The starting design is a 79-residue minibinder that rests its second and third helices, and the loop between them, against an MPN domain-containing protein from Cyanophyceae.

Target sequence: MIQLTTSHLQIIYNHAEGAYPEECCGILLGIASGSNKECVTVITTKNVWNTEEEPTIFTNQEGSRNSRYTISPRDLMVAQKQAREESLNIIGIFHSHVDNLAVPSEFDREYAWHSYSYIIVSVYDGKSRDIRSWCLDEKYGFQEEVVQY

Starting binder: DEEEEENAENRRKMIKIMLKLLKKVKKQGGGDPDAIEFLLNQIAEFLDPDYHVTEKQVKRREAFFKQFEKYVKEEKKKQ

Predicted structure:
């Protein structure tokens, strides 16, 4: 279970809708106790998938930012520093799916970290329609996590 | 059995890549504590034998860590 506030949701929705028709992304800071997570801070980040700023060796194999996302190492390190300074942890990542379900793709699974929650916002025609959270199990498969708000 | 051996090999490769990067961060970054903590957390994930690691995950992590190394070098120059 991951706990969000209405304020956190508004930040996530605004970022997702503002990025439409591209996928948005960002970082969640908070506190984890067993399988329970409490979000304290939502950090919006730039989707740098296949940009001139952050090219990857995979740029020619799969889609555009309309169906892929990447968070830069810089943004991750800024978030790690902020988490340490505030006595929090990075507890998850959020991103949006453009005109698609809030269900992780195979690509999402291949990039996922076991300890993080993966929140996906479904955005249709520029409007947020659904929000779900997912965690990897020990067999590296996503299991849906309850979002409490 | 073959899947288990492949998983074990992928985990060893992943850990080797991250340990090599950790050594570089300690030398190049002057021991940036946030970069070290991030890498240690990622290494810990692969120490659990119950978690599976695929060849695709190794490749994607390797690409990410190459970009991470560039970031650390650039931040060191600013200091």
């Amino acid at each position: 279970m991951i706990q969000l506030t209405t304020s956190h949701l508004q930040i996530i929705y605004n970022h997702a809708e503002g990025a439409y028709p591209e996928e948005c992304c960002g970082i969640l800071l908070g506190i984890a106790s067993g399988s329970n997570k409490e979000c304290v801070t939502v950090i919006t980040t730039k989707n740098v998938w296949n940009t001139e700023e952050e090219p990857t060796i995979f740029t020619n194999q799969e889609g555009s930012r309309n169906s892929r996302y990447t968070i830069s190492p810089r943004d991750l390190m800024v978030a790690q520093k902020q988490a340490r300074e505030e006595s929090l942890n990075i507890i998850g990542i959020f991103h949006s799916h453009v005109d698609n379900l809030a269900v992780p793709s195979e690509f999402d699974r291949e990039y996922a970290w076991h300890s993080y929650s993966y929140i996906i916002v479904s955005v249709y025609d520029g409007k947020s329609r659904d929000i779900r959270s997912w965690c990897l199990d020990e067999k590296y498969g996503f299991q849906e996590e309850v979002v409490q708000y | 059995d073959e899947e288990e051996e492949e998983n074990a090999e992928n985990r060893r490769k992943m850990i080797k890549i991250m340990l090599k990067l950790l050594k570089k961060v300690k030398k190049q970054g002057g021991g940036d504590p946030d970069a070290i903590e991030f890498l240690l957390n990622q290494i810990a994930e692969f120490l659990d034998p119950d978690y599976h690691v695929t060849e695709k995950q190794v490749k994607r992590r390797e690409a990410f860590f190459k970009q991470f190394e560039k970031y650390v070098k650039e931040e060191k120059k600013k200091q």

The binder's Q42, R61 and F65 gather around the target's W113, while its F38, F64, F68 and Y71 cover a helical patch that includes target P73, L76 and M77. Salt bridges join binder K56 and R60 to target E110, and binder D34 to target R84. All complexes here are modelled, and the binding outcomes are predicted from them rather than measured. Each variant is made from the best design so far, called the reference.

Does predicted binding rise after D to K at position 50, Y to R at 51 and F to K at 68? No, it falls sharply, and the starting design stays. In the reference, binder D50 grazes target E138, Y51 lies against target H114 and E138, and F68 covers target M77. The variant cannot be placed reliably, so its contacts are unknown. Putting a charge beside methionine may be costly, but no single substitution can be blamed.

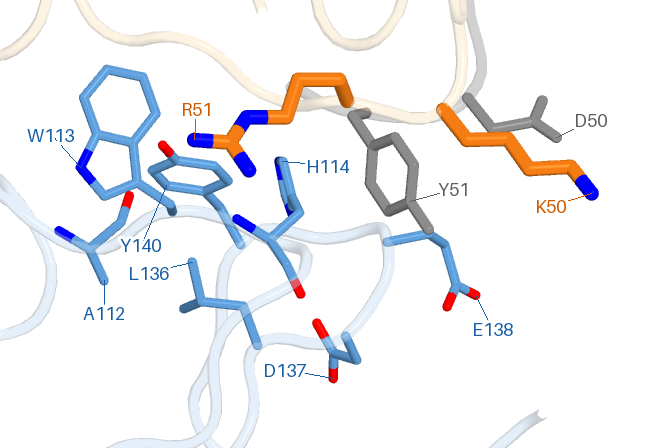
Y to R at 51 and D to K at 50, laid onto the earlier pose near target H114 and E138, with old side chains gray, new ones orange and target residues blue. These views use one predicted model apiece and draw its polar contacts as dashes; the text follows the consensus of the predictions, so the two can differ.

Is it true, as a colleague thinks, that F to Q at position 64 weakens binding? Yes, the prediction agrees, so F64 stays. Its ring sits against target P73 and L76, whereas the glutamine variant finds no dependable pose. A polar amide is probably a poor partner for these nonpolar side chains.

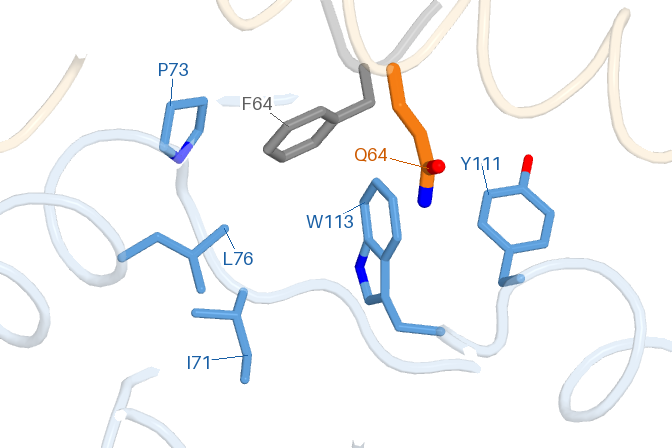
F to Q at 64, with target P73, L76, Y111 and W113.

What is the call on Y to N at position 51 with A to E at 63: keep, cut or indifferent? Keep both; predicted binding improves. Binder N51 still touches target H114 but no longer reaches E138. Position 63 trades contact with target I57 and F58 for a hydrogen bond to Y111, whose hydroxyl suits a carboxylate. Either substitution could account for the gain.

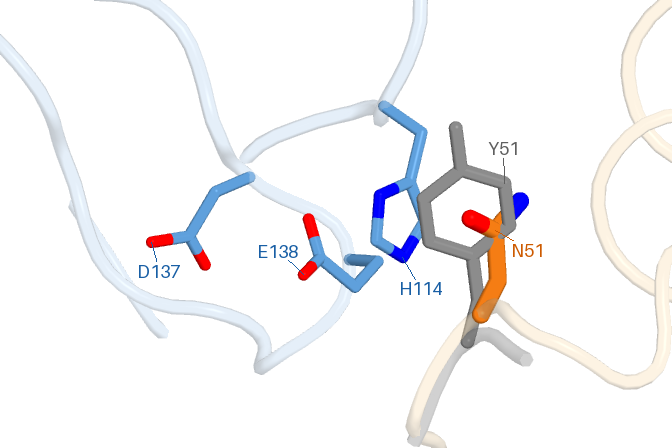
Y to N at 51, beside target H114, D137 and E138.

What outcome is expected from V to L at position 53? Binding is likely comparable, and the reference stands. Neither side chain holds a lasting contact with the target from this loop position, and the few contacts that change elsewhere bring no net benefit.

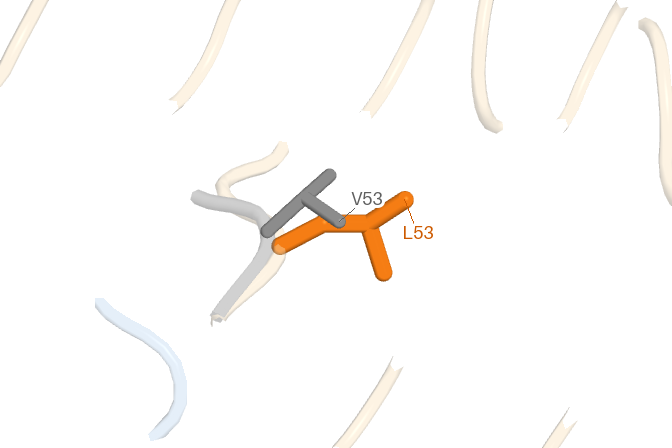
V to L at 53, with no target residue near enough to draw.

Is predicted binding diminished by R to H at position 61? No; it is enhanced, and H61 joins the reference. Arginine hydrogen-bonds to the backbone of target Y111 and A112 and touches W113, while histidine nestles against both Y111 and W113. Binder Q57 now bonds to the target's A112 backbone, and binder E37 to target Q80. The compact ring may fit this aromatic site better while leaving backbone bonding to a neighbour.

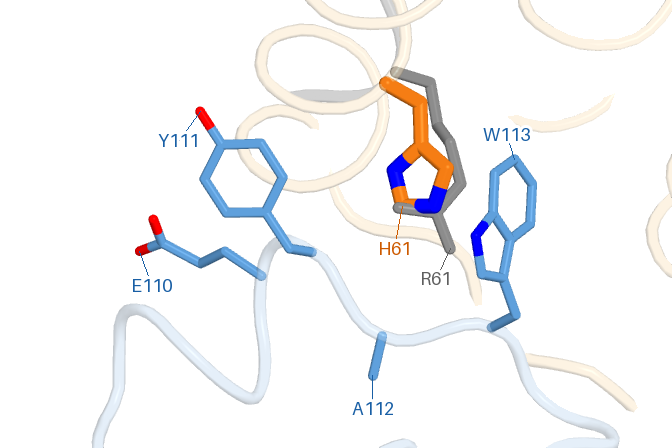
R to H at 61, among target Y111, A112 and W113.

Does modelled binding rise after E to K at position 45, H to F at 61 and E to D at 75? No, it stays about level, and none is retained. The binder shifts, and position 45 leaves target H114 and S115 for W113 and a hydrogen bond to Y116. Binder F61 keeps target W113 but loses Y111, and the shorter D75 drops the salt bridge to target R74. New salt bridges to target K81 and R84 may offset the losses.

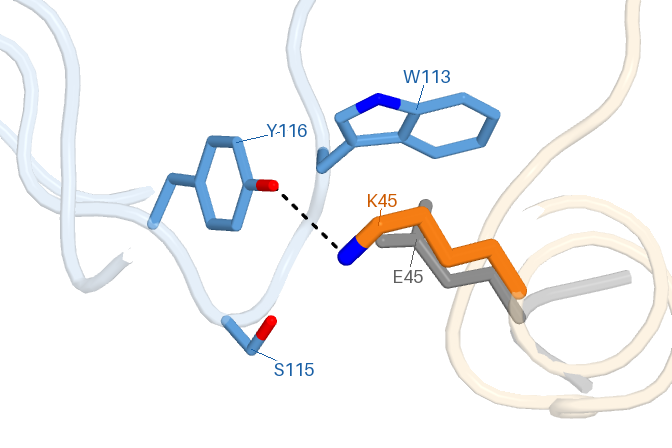
E to K at 45 near target W113, S115 and Y116, with the old binder laid onto the new pose.

A colleague expects poorer binding from R to K at position 60; does the prediction agree? Yes, it is poorer, and R60 stays. Both residues lie against target E110 and Y111, but only arginine forms the salt bridge to E110. Positive charge alone seems insufficient, perhaps because the bridge needs arginine's reach and broad, forked tip.

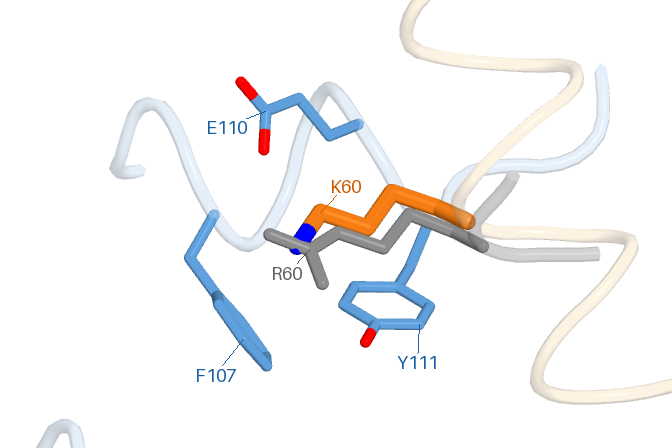
R to K at 60, with target F107, E110 and Y111.

Should Q to K at position 42 be kept, cut or treated with indifference? Kept; computed binding improves. Lysine preserves the contact with target W113 and adds a hydrogen bond to target Y116. Its long stem plausibly lies along the tryptophan while its amine reaches the tyrosine.

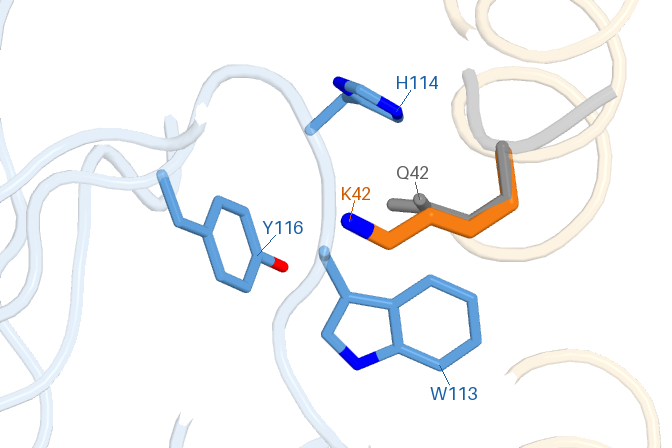
Q to K at 42, beside target W113, H114 and Y116.

How is R to L at position 60, with E to D at 75, expected to compare with the reference? Binding is likely impaired, so both are dropped. Leucine adds contacts with target F58 and F107 but cannot form the salt bridge to target E110, and binder D75 again loses target R74. The earlier lysine result points to the E110 bridge as a cause, though this variant does not isolate it.

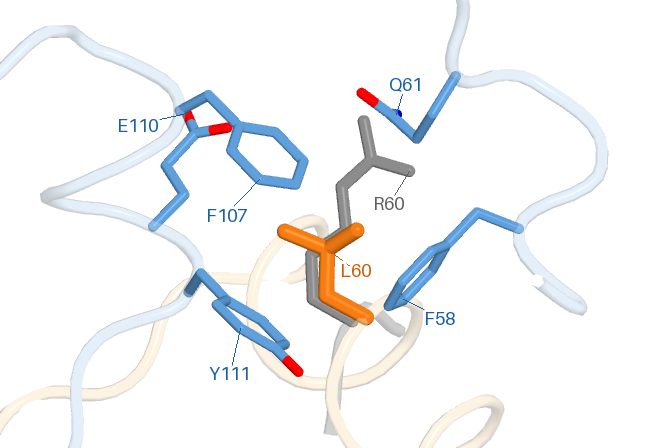
R to L at 60, among target F58, F107, E110 and Y111.

Is binding diminished by D to K at position 50, H to P at 52 and T to S at 54? No; it is predicted to strengthen, and all three carry forward. Binder K50 replaces a negative charge close to the target's acidic E138. Binder P52 keeps a backbone hydrogen bond to target H114 and spreads its contact from E138 to H114, K139 and Y140. Binder S54 adds a hydrogen bond to target Y140. Less repulsion and a stiffer loop could both contribute.

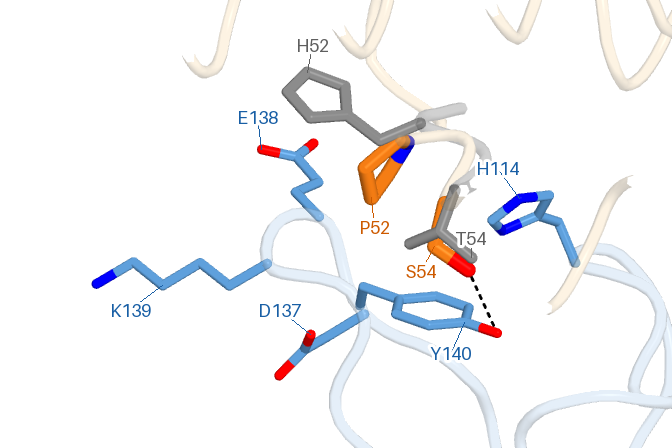
H to P at 52 and T to S at 54, with target H114, E138, K139 and Y140.

Does computed binding rise after N to S at position 7, K to L at 42 and F to Q at 64? No, it falls steeply, and the reference stands. Position 7 has no stable target contact either way. Binder L42 keeps target W113 but loses Y116, while binder Q64 leaves target L76 and W113 for Y111. The two interface substitutions are the likelier causes, in unknown proportion.

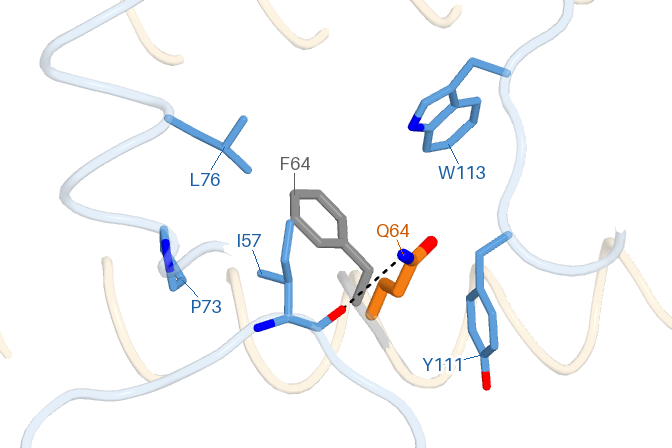
F to Q at 64, near target I57, L76, Y111 and W113.

Would you share a colleague's view that D to A at position 34, K to L at 42 and Q to A at 67 together weaken binding? Yes; predicted binding is far poorer, and all are discarded. Binder A34 still touches target Q80 and K81 but forfeits the salt bridge to R84, which binder E37 picks up. Binder L42 again loses target Y116, and A67 gives up most of the contact with target I57 and P73. The loop's backbone bond to target H114 also goes, so the damage may have several sources.

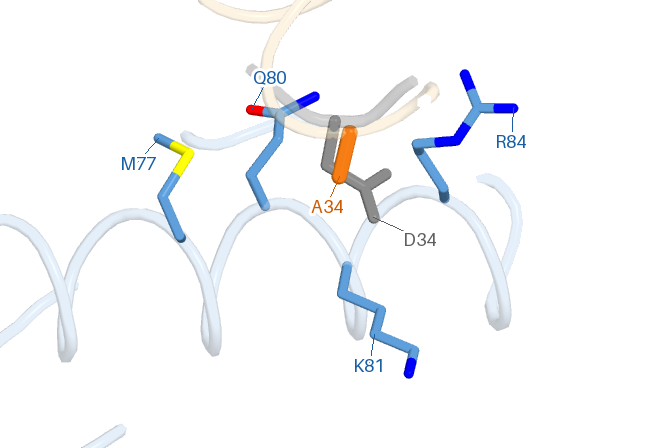
D to A at 34, beside target Q80, K81 and R84.

Keep, cut or indifferent: which fits K to E at position 42? Cut; modelled binding worsens greatly. Glutamate only brushes target W113 and loses Y116, and binder E45 lets go of target S115. A shorter, acidic side chain apparently cannot do lysine's job, and it may also repel E45, a helical turn away.

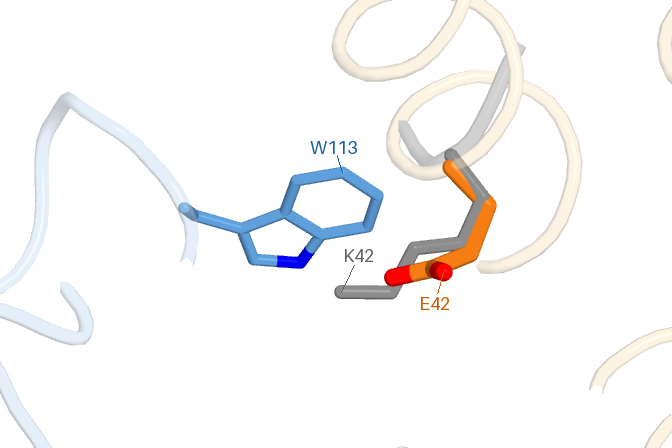
K to E at 42 beside target W113, with the old binder laid onto the new pose.

What is the forecast for R to A at position 12? Binding is likely similar, and R12 remains. Neither residue engages the target steadily from the first helix. The hydrogen bond from binder E63 to target Y111 disappears with little effect, suggesting that it is dispensable.

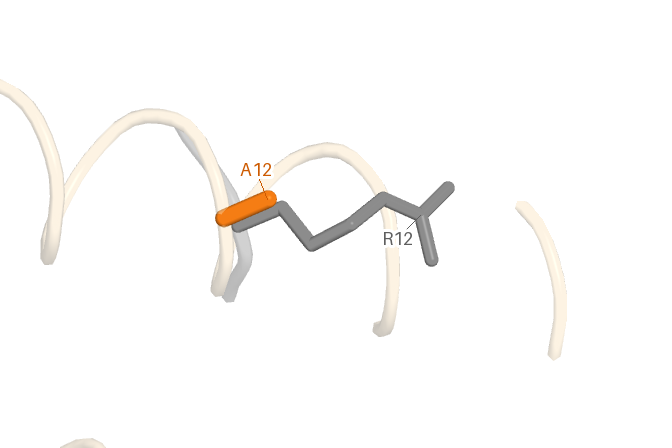
R to A at 12, with no target residue within drawing distance.

Is predicted binding diminished by P to E at position 33 with F to Q at 64? Yes, it is, and neither is kept. Binder E33 gains a salt bridge to target R84 where proline has no regular partner, but binder Q64 again exchanges target L76 and W113 for Y111. Since that substitution also hurts alone, the missing ring probably outweighs any benefit from the bridge.

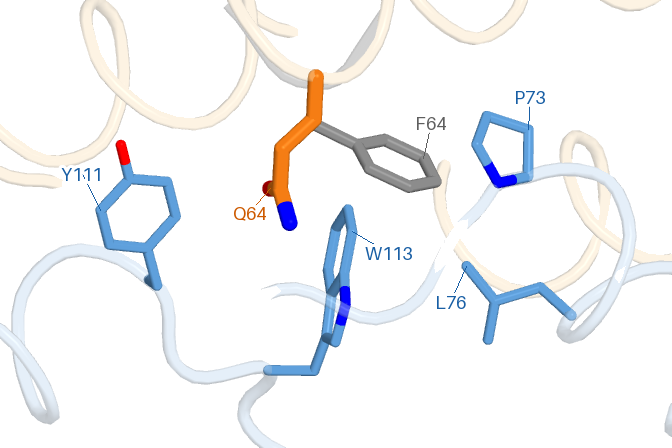
F to Q at 64, among target P73, L76, Y111 and W113.

Does expected binding rise after Q to A at position 67? No, it stays roughly flat, and Q67 remains. Glutamine rests on target I57 and P73, which alanine only skims, though binder K66 now meets I57. This tolerance suggests that the steep fall in the earlier variant containing A67 owes more to positions 34 or 42.

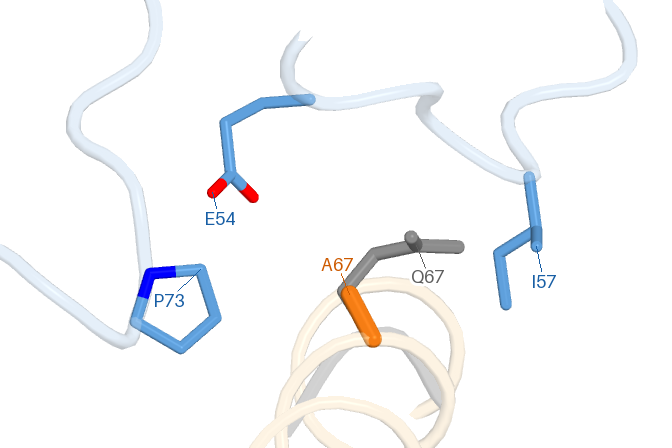
Q to A at 67, with target E54, I57 and P73.

The best design overall carries K42, K50, N51, P52, S54, H61 and E63. It is predicted to bind far better than the start, with a confidently modelled interface.

Final binder: DEEEEENAENRRKMIKIMLKLLKKVKKQGGGDPDAIEFLLNKIAEFLDPKNPVSEKQVKRHEEFFKQFEKYVKEEKKKQ

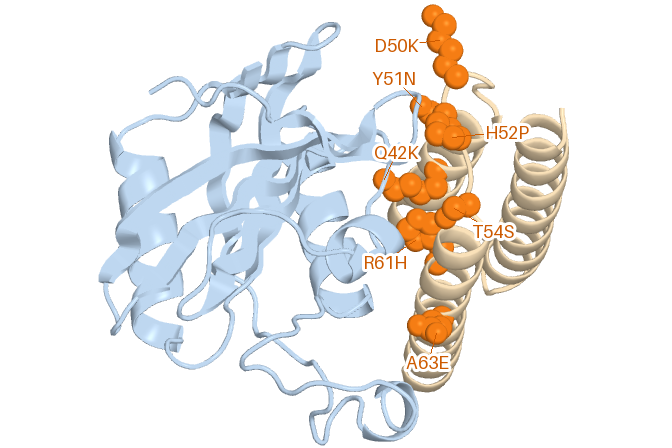
The whole final complex, with the target pale blue, the binder pale orange and side chains that differ from the start as orange spheres.

The predictions favor a binder that surrounds target W113 and satisfies the polar groups nearby. The best-supported choices are lysine at 42, reaching target Y116, histidine at 61, against target Y111 and W113, and arginine at 60, bridging to target E110. They also favor a large nonpolar ring at 64, over target L76. Binder F38, F46, F65, F68 and Y71 complete the aromatic cover, and D34 pairs with target R84, though none of these is tested alone. In the loop, K50, P52 and S54 are favored as a group along target H114 and E138 to Y140, while N51 and E63 are supported only as a pair.

The predictions disfavor glutamate at 42, glutamine at 64 and lysine at 60, and probably leucine at 42 or 60, while the substitutions tried at 12, 53 and 67 matter little. Extra contacts elsewhere do not reliably repay the loss of a well-matched side chain at the centre of this interface.